Swaps in a minibinder against a Methylophilus BLUF domain

The binder covered a patch made of one helix, a neighbouring strand and the loop between them on a BLUF domain-containing protein from an unclassified Methylophilus. The patch mixed hydrophobic side chains with charged ones and exposed backbone groups, and the 63-residue minibinder met it with two helices. All structures and binding outcomes here were computed, and none was measured.

Target sequence: MKFVLYTSALDQSKYDPSIVSDIIRHARKQNVKHSITGVLLFDGSTFTQYIEGQADGVDRLMEKILLDERHNRVFIITVGATQTRLYDKWELGYIDLTSQASDPKNIISKKDLNVKAFHKLIDRFVVG

Starting binder: MKLSRNELKELMWQFVSLFKENGVPQETRKKQLKIYRDNLDEMTGEEFVELFEEVMREHEAQQ

Structure prediction before any mutation:
Amino acid sequence: MKFVLYTSALDQSKYDPSIVSDIIRHARKQNVKHSITGVLLFDGSTFTQYIEGQADGVDRLMEKILLDERHNRVFIITVGATQTRLYDKWELGYIDLTSQASDPKNIISKKDLNVKAFHKLIDRFVVG
Amino acid sequence: MKLSRNELKELMWQFVSLFKENGVPQETRKKQLKIYRDNLDEMTGEEFVELFEEVMREHEAQQ
């Protein structure tokens, strides 16, 4: 199997109180279609996502994400192989740092973020 | 330098994302994604970079 860890940003030109929930709902549907599991972390402006699945499904989903007008500033942190699914419970687990931390944007060090650090960070929070 | 197929694919994804951040129209981004995908076995990383720079120069010339 393959995984991708990437970031993207909320498009402020489409700002709406429900926009984050709509993004999550759509991502879950796409993940089901491609047999993808994973987790998404939101710090108030930036999404950090880990997705995992069969290589062809992951590749097809990434192409859709890159061409989707709703996804901005997509940056690939790392891509790799995995033997098993780490987040097989969720089509997309969601962590809203704005409701769980006093300084959400300081929780993630984007310069030093890797897969191990990301998984360790996820363990600290409640997944919804 | 010769990159693996997966390294080229990662480069392809990063370039398509950069096209969007620089305002390259979606139809051009779709065409470029297809060109890169179809050449993962044929082109070097240097050739991918050259193609990226050409698209950016053409786009900037239209601004």

Each step made one or two swaps in the parent sequence, meaning the best binder design up to that point.

1. Relative to the parent sequence, Ser17 to Pro with Leu33 to Arg gave a far poorer predicted binder. Ser17 had hydrogen-bonded to the backbone of target Val74, and Leu33 had rested against target Glu63 and Leu67. The variant could not be placed reliably. Proline may have distorted the first helix, but neither swap was tested alone.

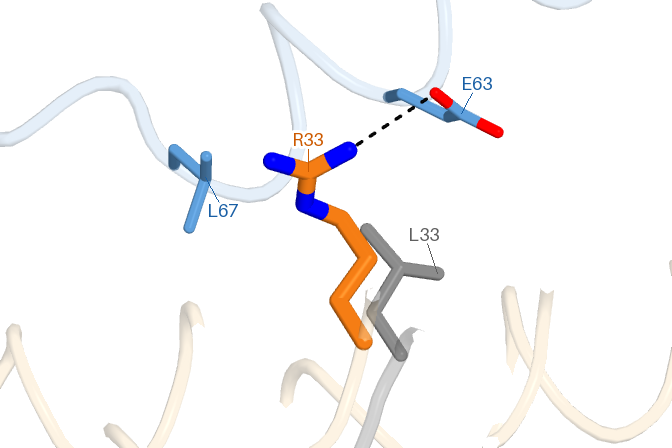
Leu33 to Arg is shown with the old side chain in gray, the new one in orange, and target Glu63 and Leu67 in blue. Only one of the repeated predictions is pictured each time, with dashes for its possible hydrogen bonds; only those that persist from model to model count as bonds in the text.

2. For Lys20 to Trp with Leu33 to Lys, predicted affinity declined sharply. Lys20 had hydrogen-bonded to target Asn72 and the backbone of Asp68 and His71. No dependable complex emerged. A bulky indole probably could not copy those bonds, though the charge introduced at binder position 33 may also have hurt.

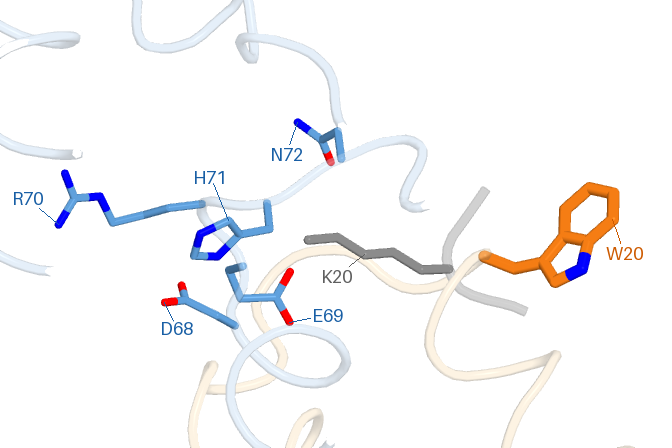
Lys20 to Trp is laid onto the parent's pose beside the target stretch from Asp68 to Asn72.

3. The variant carrying Gln26 to Glu and Arg29 to Met was expected to bind much more weakly. Both original residues had engaged target Glu69, Gln26 by a hydrogen bond and Arg29 by a salt bridge. The new binding mode was uncertain, but adding an acid and removing a base plausibly suited this acidic spot poorly.

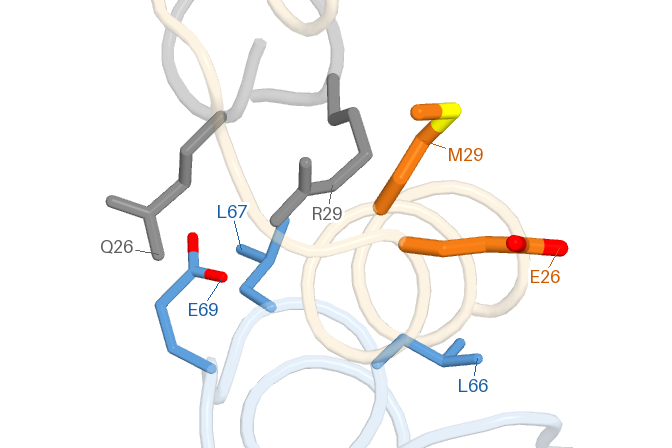
Gln26 to Glu and Arg29 to Met are overlaid on the parent's pose near target Leu66, Leu67 and Glu69.

4. Glu21 to Gln: a worse predicted binder. Glu21 had lain against target Arg73 and hydrogen-bonded to its backbone, whereas the variant had no trustworthy placement. Glutamine is about the same size, so lost attraction to the arginine was a possible cause.

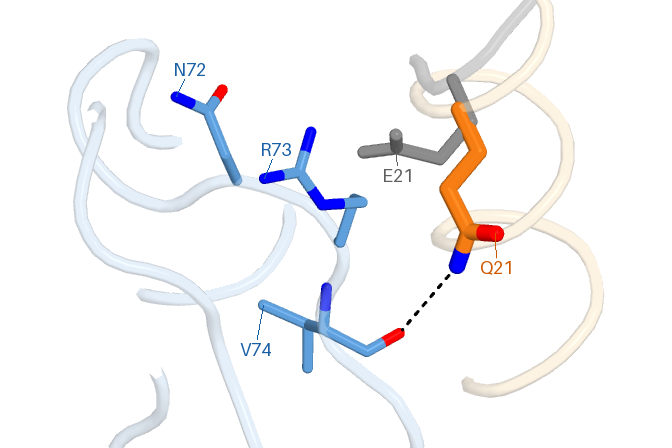
Glu21 to Gln appears beside target Asn72, Arg73 and Val74.

5. Lys9 to Glu was flagged as raising predicted affinity. On the first helix, Lys9 had formed a salt bridge with target Asp59 while sitting near the like charge of target Lys2. Glu9 reversed the arrangement, pairing with Lys2 and sitting near Asp59, and it also touched target Val79. Binder Asn6 and Glu10 gained contacts with that strand, while Trp13 and Gln14 lost some packing. Lys2 was apparently the more useful partner, and this variant became the parent sequence.

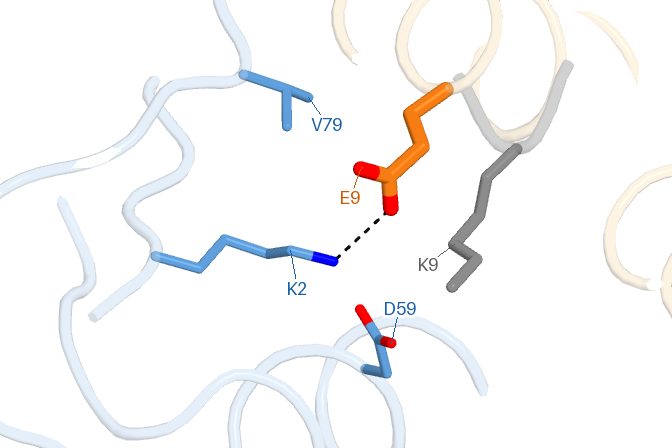
Lys9 to Glu is shown among target Lys2, Asp59 and Val79.

6. Trp13 to Arg with Gln26 to Ile amounted to a large downgrade in modelled binding. Trp13 had nestled among target Asp59, Met62, Glu63, Leu66 and Ile76, and Gln26 had bonded to the backbone of target Leu67. No reliable complex was found. Putting a charge against those hydrophobic side chains was a likely cost, although the swaps were not separated.

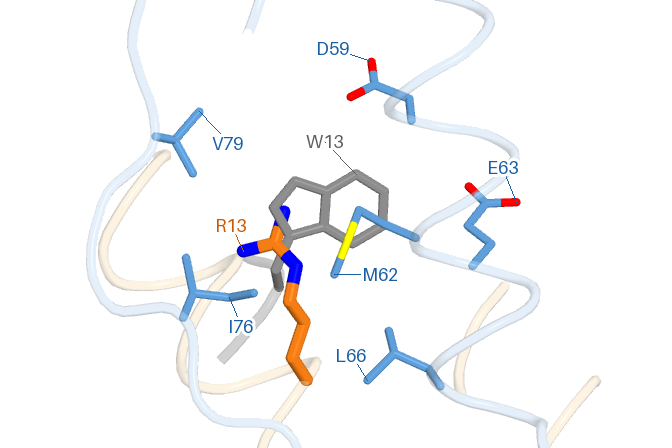
Trp13 to Arg faces target residues including Met62, Leu66 and Ile76.

7. Relative to the parent sequence, Glu21 to Ser made a poorer predicted binder. The short serine only grazed target Arg73 and lost the hydrogen bond to its backbone. Together with step 4, this suggested that both reach and negative charge mattered here.

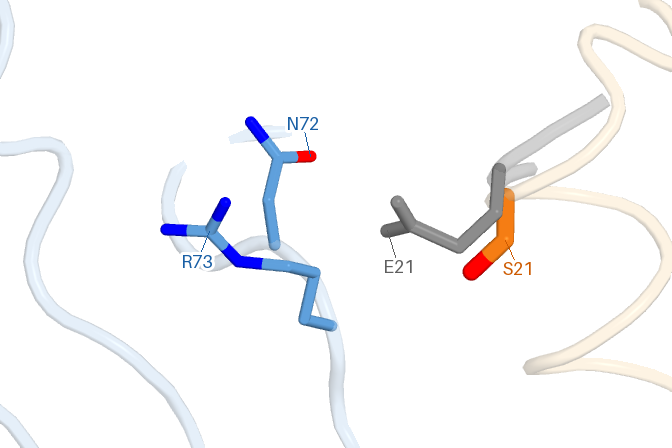
Glu21 to Ser is drawn with target Asn72 and Arg73.

8. For Arg37 to Lys, predicted affinity held steady. From the second helix, Arg37 had made salt bridges to target Asp59 and Glu63, and lysine kept the one to Glu63. That pairing seemed sufficient, but the swap was not adopted.

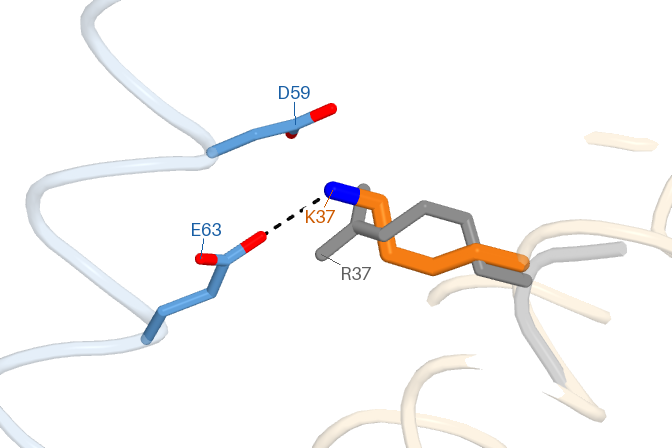
Arg37 to Lys sits opposite target Asp59 and Glu63.

9. The Lys20 to Arg variant was expected to bind about as tightly as the parent sequence. Arginine preserved hydrogen bonds to the backbone of target Ile65 and His71 and traded the one at Asp68 for one at Glu69. Either long, positive donor appeared to suit this end of the target helix. Lys20 stayed.

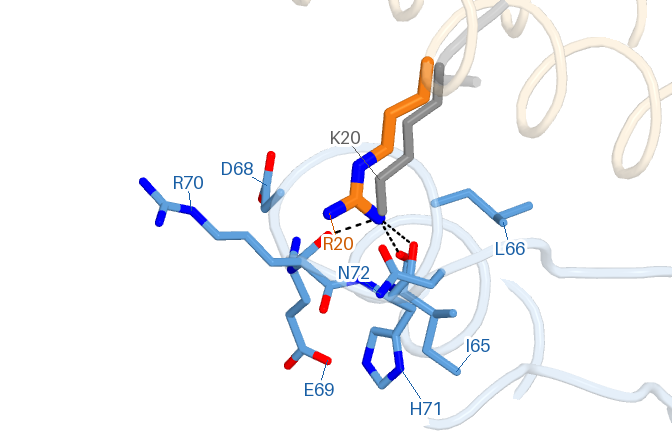
Lys20 to Arg is shown with target residues including Ile65, Asp68, Glu69 and His71.

10. Trp13 to Asn: a far worse predicted binder. The tryptophan had spanned from target Met62 and Leu66 on the helix to Ile76 on the strand, and without it the binder had no convincing position. This lone swap pointed to Trp13 as an anchor that a small polar side chain could not replace.

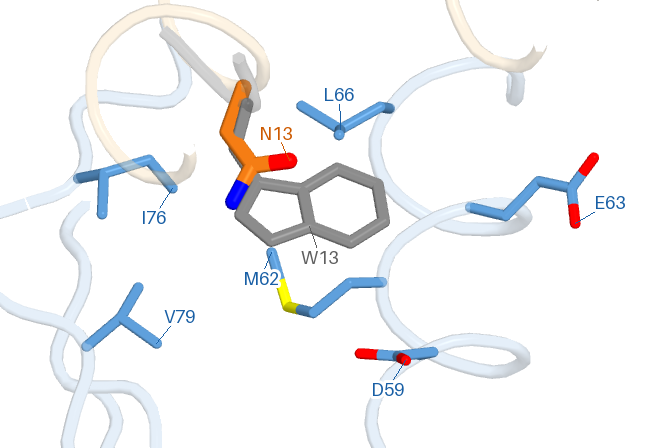
Trp13 to Asn appears against target residues including Met62, Leu66 and Ile76.

11. Asn6 to Glu with Val16 to Glu registered a steep drop in computed affinity. Asn6 had touched target Val79, and Val16 had touched target Leu66. The variant's placement was unresolved. Carboxylates are costly to strip of water beside hydrophobic groups, so either swap could have been responsible.

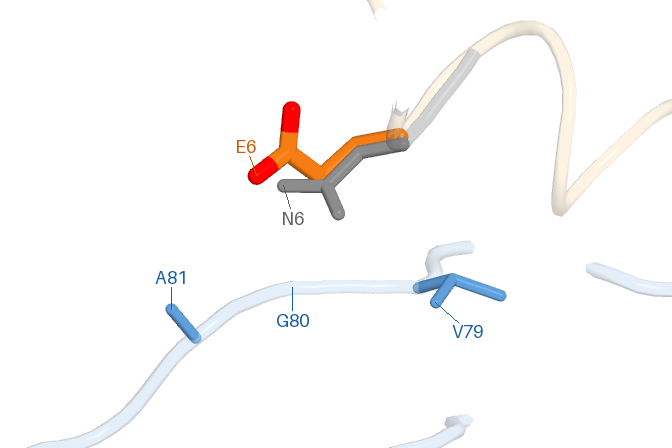
Asn6 to Glu lies near target Val79, Gly80 and Ala81.

12. Gln14 to Glu was a downgrade to predicted binding. Glutamate kept both the packing against target Phe75 and the hydrogen bond to the backbone of Ile76, so the local contacts did not explain the result. Elsewhere, binder Asn6 and Glu10 lost some packing on the target strand, while Gln26 gained some on target Leu67.

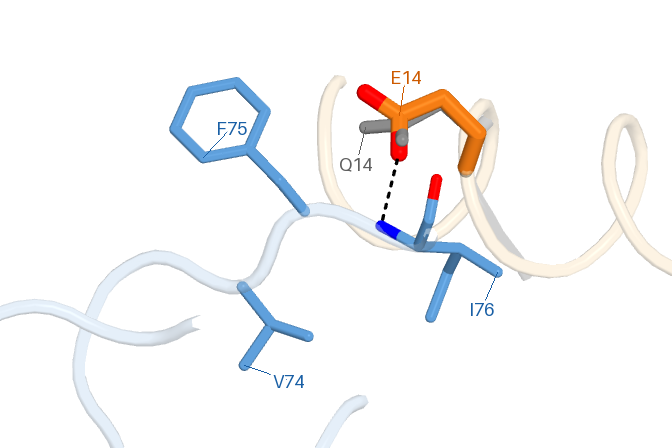
Gln14 to Glu is drawn beside target Val74, Phe75 and Ile76.

13. Relative to the parent sequence, Glu9 to Asp made an equivalent predicted binder. The shorter acid lost touch with target Val79 but kept the salt bridge to target Lys2, while neighbouring contacts shifted. Charge seemed to matter more than length, and Glu9 was retained.

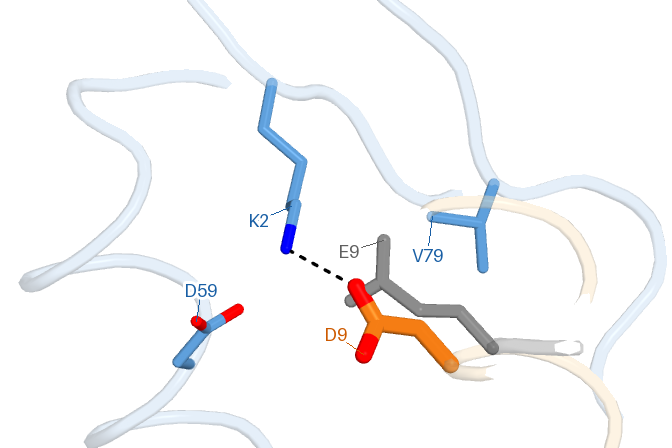
Glu9 to Asp is shown with target Lys2, Asp59 and Val79.

14. For Glu10 to Ala with Lys30 to Arg, predicted affinity improved. Ala10 still touched target Val79 but gave up a hydrogen bond to its backbone and packing against Ile76 and Thr78. Arg30 leaned on target Leu67 as lysine had, and binder Gln26 gained packing there. The contacts offered no clear explanation. Alanine's preference for helices may have helped, but neither swap could be credited alone. Both entered the parent sequence.

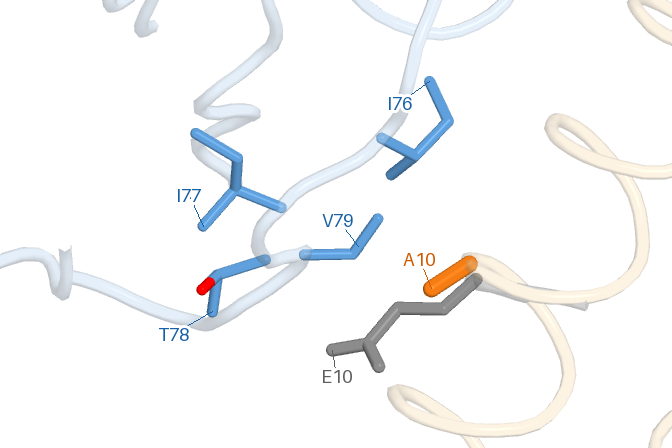
Glu10 to Ala faces the target stretch from Ile76 to Val79.

15. The variant with Glu9 to Tyr and Lys20 to Ala was expected to bind more weakly. Tyr9 lay against target Lys2, Asp59 and Val79 and hydrogen-bonded to Asp59, but the salt bridge was gone. Ala20 scarcely reached target Leu66 and lost lysine's bonds to the backbone of target Ile65, Asp68 and Arg70. Either loss could have outweighed the new packing.

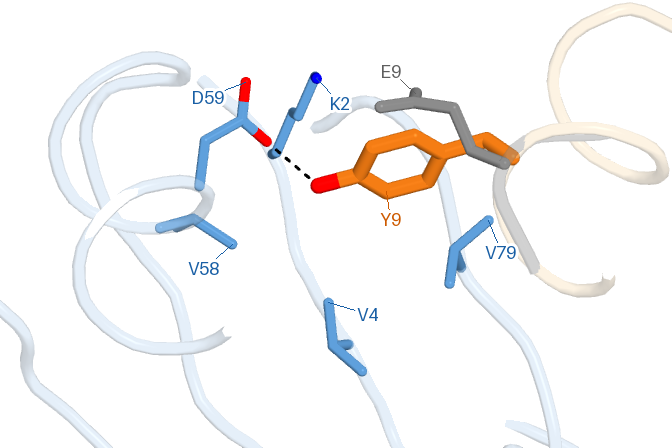
Glu9 to Tyr appears among target residues including Lys2, Asp59 and Val79.

16. Gln14 to Met with Arg37 to Tyr: a worse predicted binder. Met14 contacted target Phe75 and Ile76 but lacked glutamine's bonds to the backbone of Val74 and Ile76. Tyr37 only brushed target Asp59 and Glu63, forfeiting the salt bridge to Glu63. Each swap removed polar contacts, and their shares of the loss remained unknown.

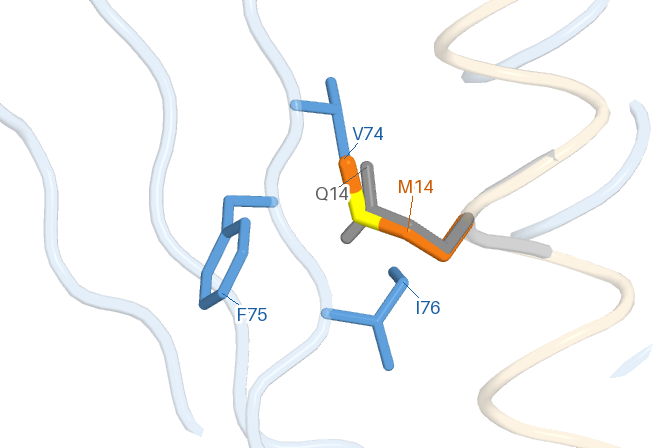
Gln14 to Met lies alongside target Val74, Phe75 and Ile76.

17. Gln26 to Met came out flat in predicted affinity. Methionine lost the hydrogen bond to the backbone of target Leu67 and made only glancing contact with Leu67 and Asp68. Glutamine's contacts had therefore probably contributed little. The parent sequence was unchanged.

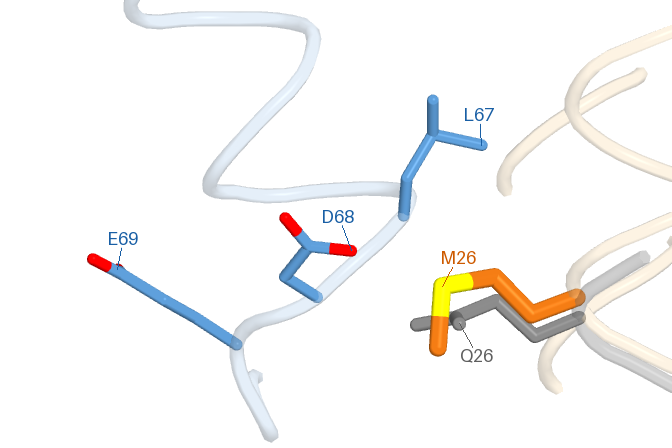
Gln26 to Met is shown near target Leu67, Asp68 and Glu69.

18. Gln26 to Arg was an upgrade to modelled binding. Arginine also gave up the backbone bond, but it stayed against target Leu67 and added a salt bridge to Asp68. Binder Lys20 moved a backbone bond from target Asp68 to Glu69. Since uncharged methionine had brought no gain, the new charge pair was the likely benefit. The swap was carried forward.

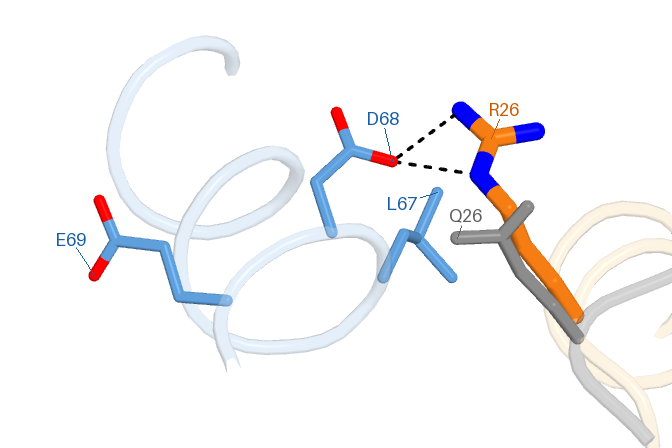
Gln26 to Arg is shown near target Leu67, Asp68 and Glu69.

19. Relative to the parent sequence, Ser17 to Ala gave a comparable predicted binder. Alanine remained in contact with target Val74 without bonding to its backbone, which suggested that the hydroxyl was dispensable. Ser17 was kept.

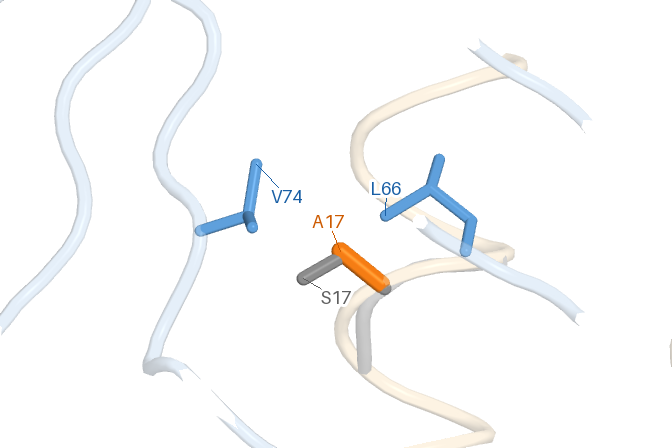
Ser17 to Ala is drawn with target Leu66 and Val74.

The best design came from step 18 and was predicted to bind far better than the start, with a confidently modelled interface. It carried Lys9 to Glu, Glu10 to Ala, Gln26 to Arg and Lys30 to Arg.

Final binder: MKLSRNELEALMWQFVSLFKENGVPRETRRKQLKIYRDNLDEMTGEEFVELFEEVMREHEAQQ

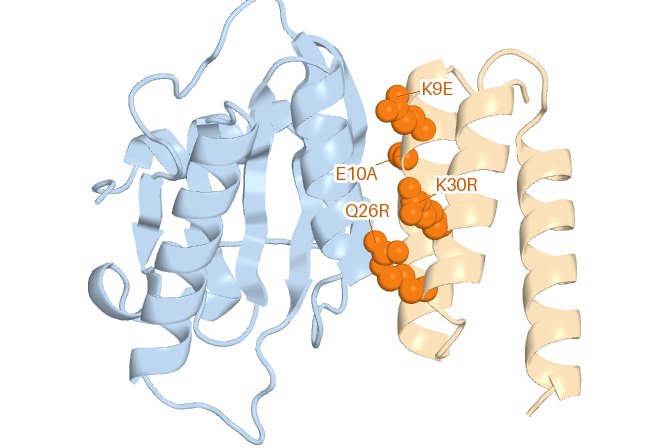
The whole final complex shows the target in pale blue and the binder in pale orange, with side chains that differ from the start as orange spheres.

On the binder's first helix, the predictions favored a large aromatic anchor, Trp13, against target Met62, Leu66 and Ile76, with Val16 alongside and a small serine or alanine at position 17. Around it they favored an acid at position 9 for target Lys2, Gln14 for the target strand's backbone, lysine or arginine at position 20 for the backbone where the target helix ends, and Glu21 beside target Arg73. On the second helix they favored positive side chains, with arginine at position 26 for target Asp68 and arginine or lysine at position 37 for target Glu63. Binder Ala10 and Arg30 were supported only as a pair.

The predictions argued against a small polar residue at binder position 13, an acid at position 14 and removal of the acid at position 21. Less certainly, because those swaps came in pairs, they also disfavored proline within the first helix, new charges at positions 6, 16 and 33, and a more negative second helix opposite the target's acids.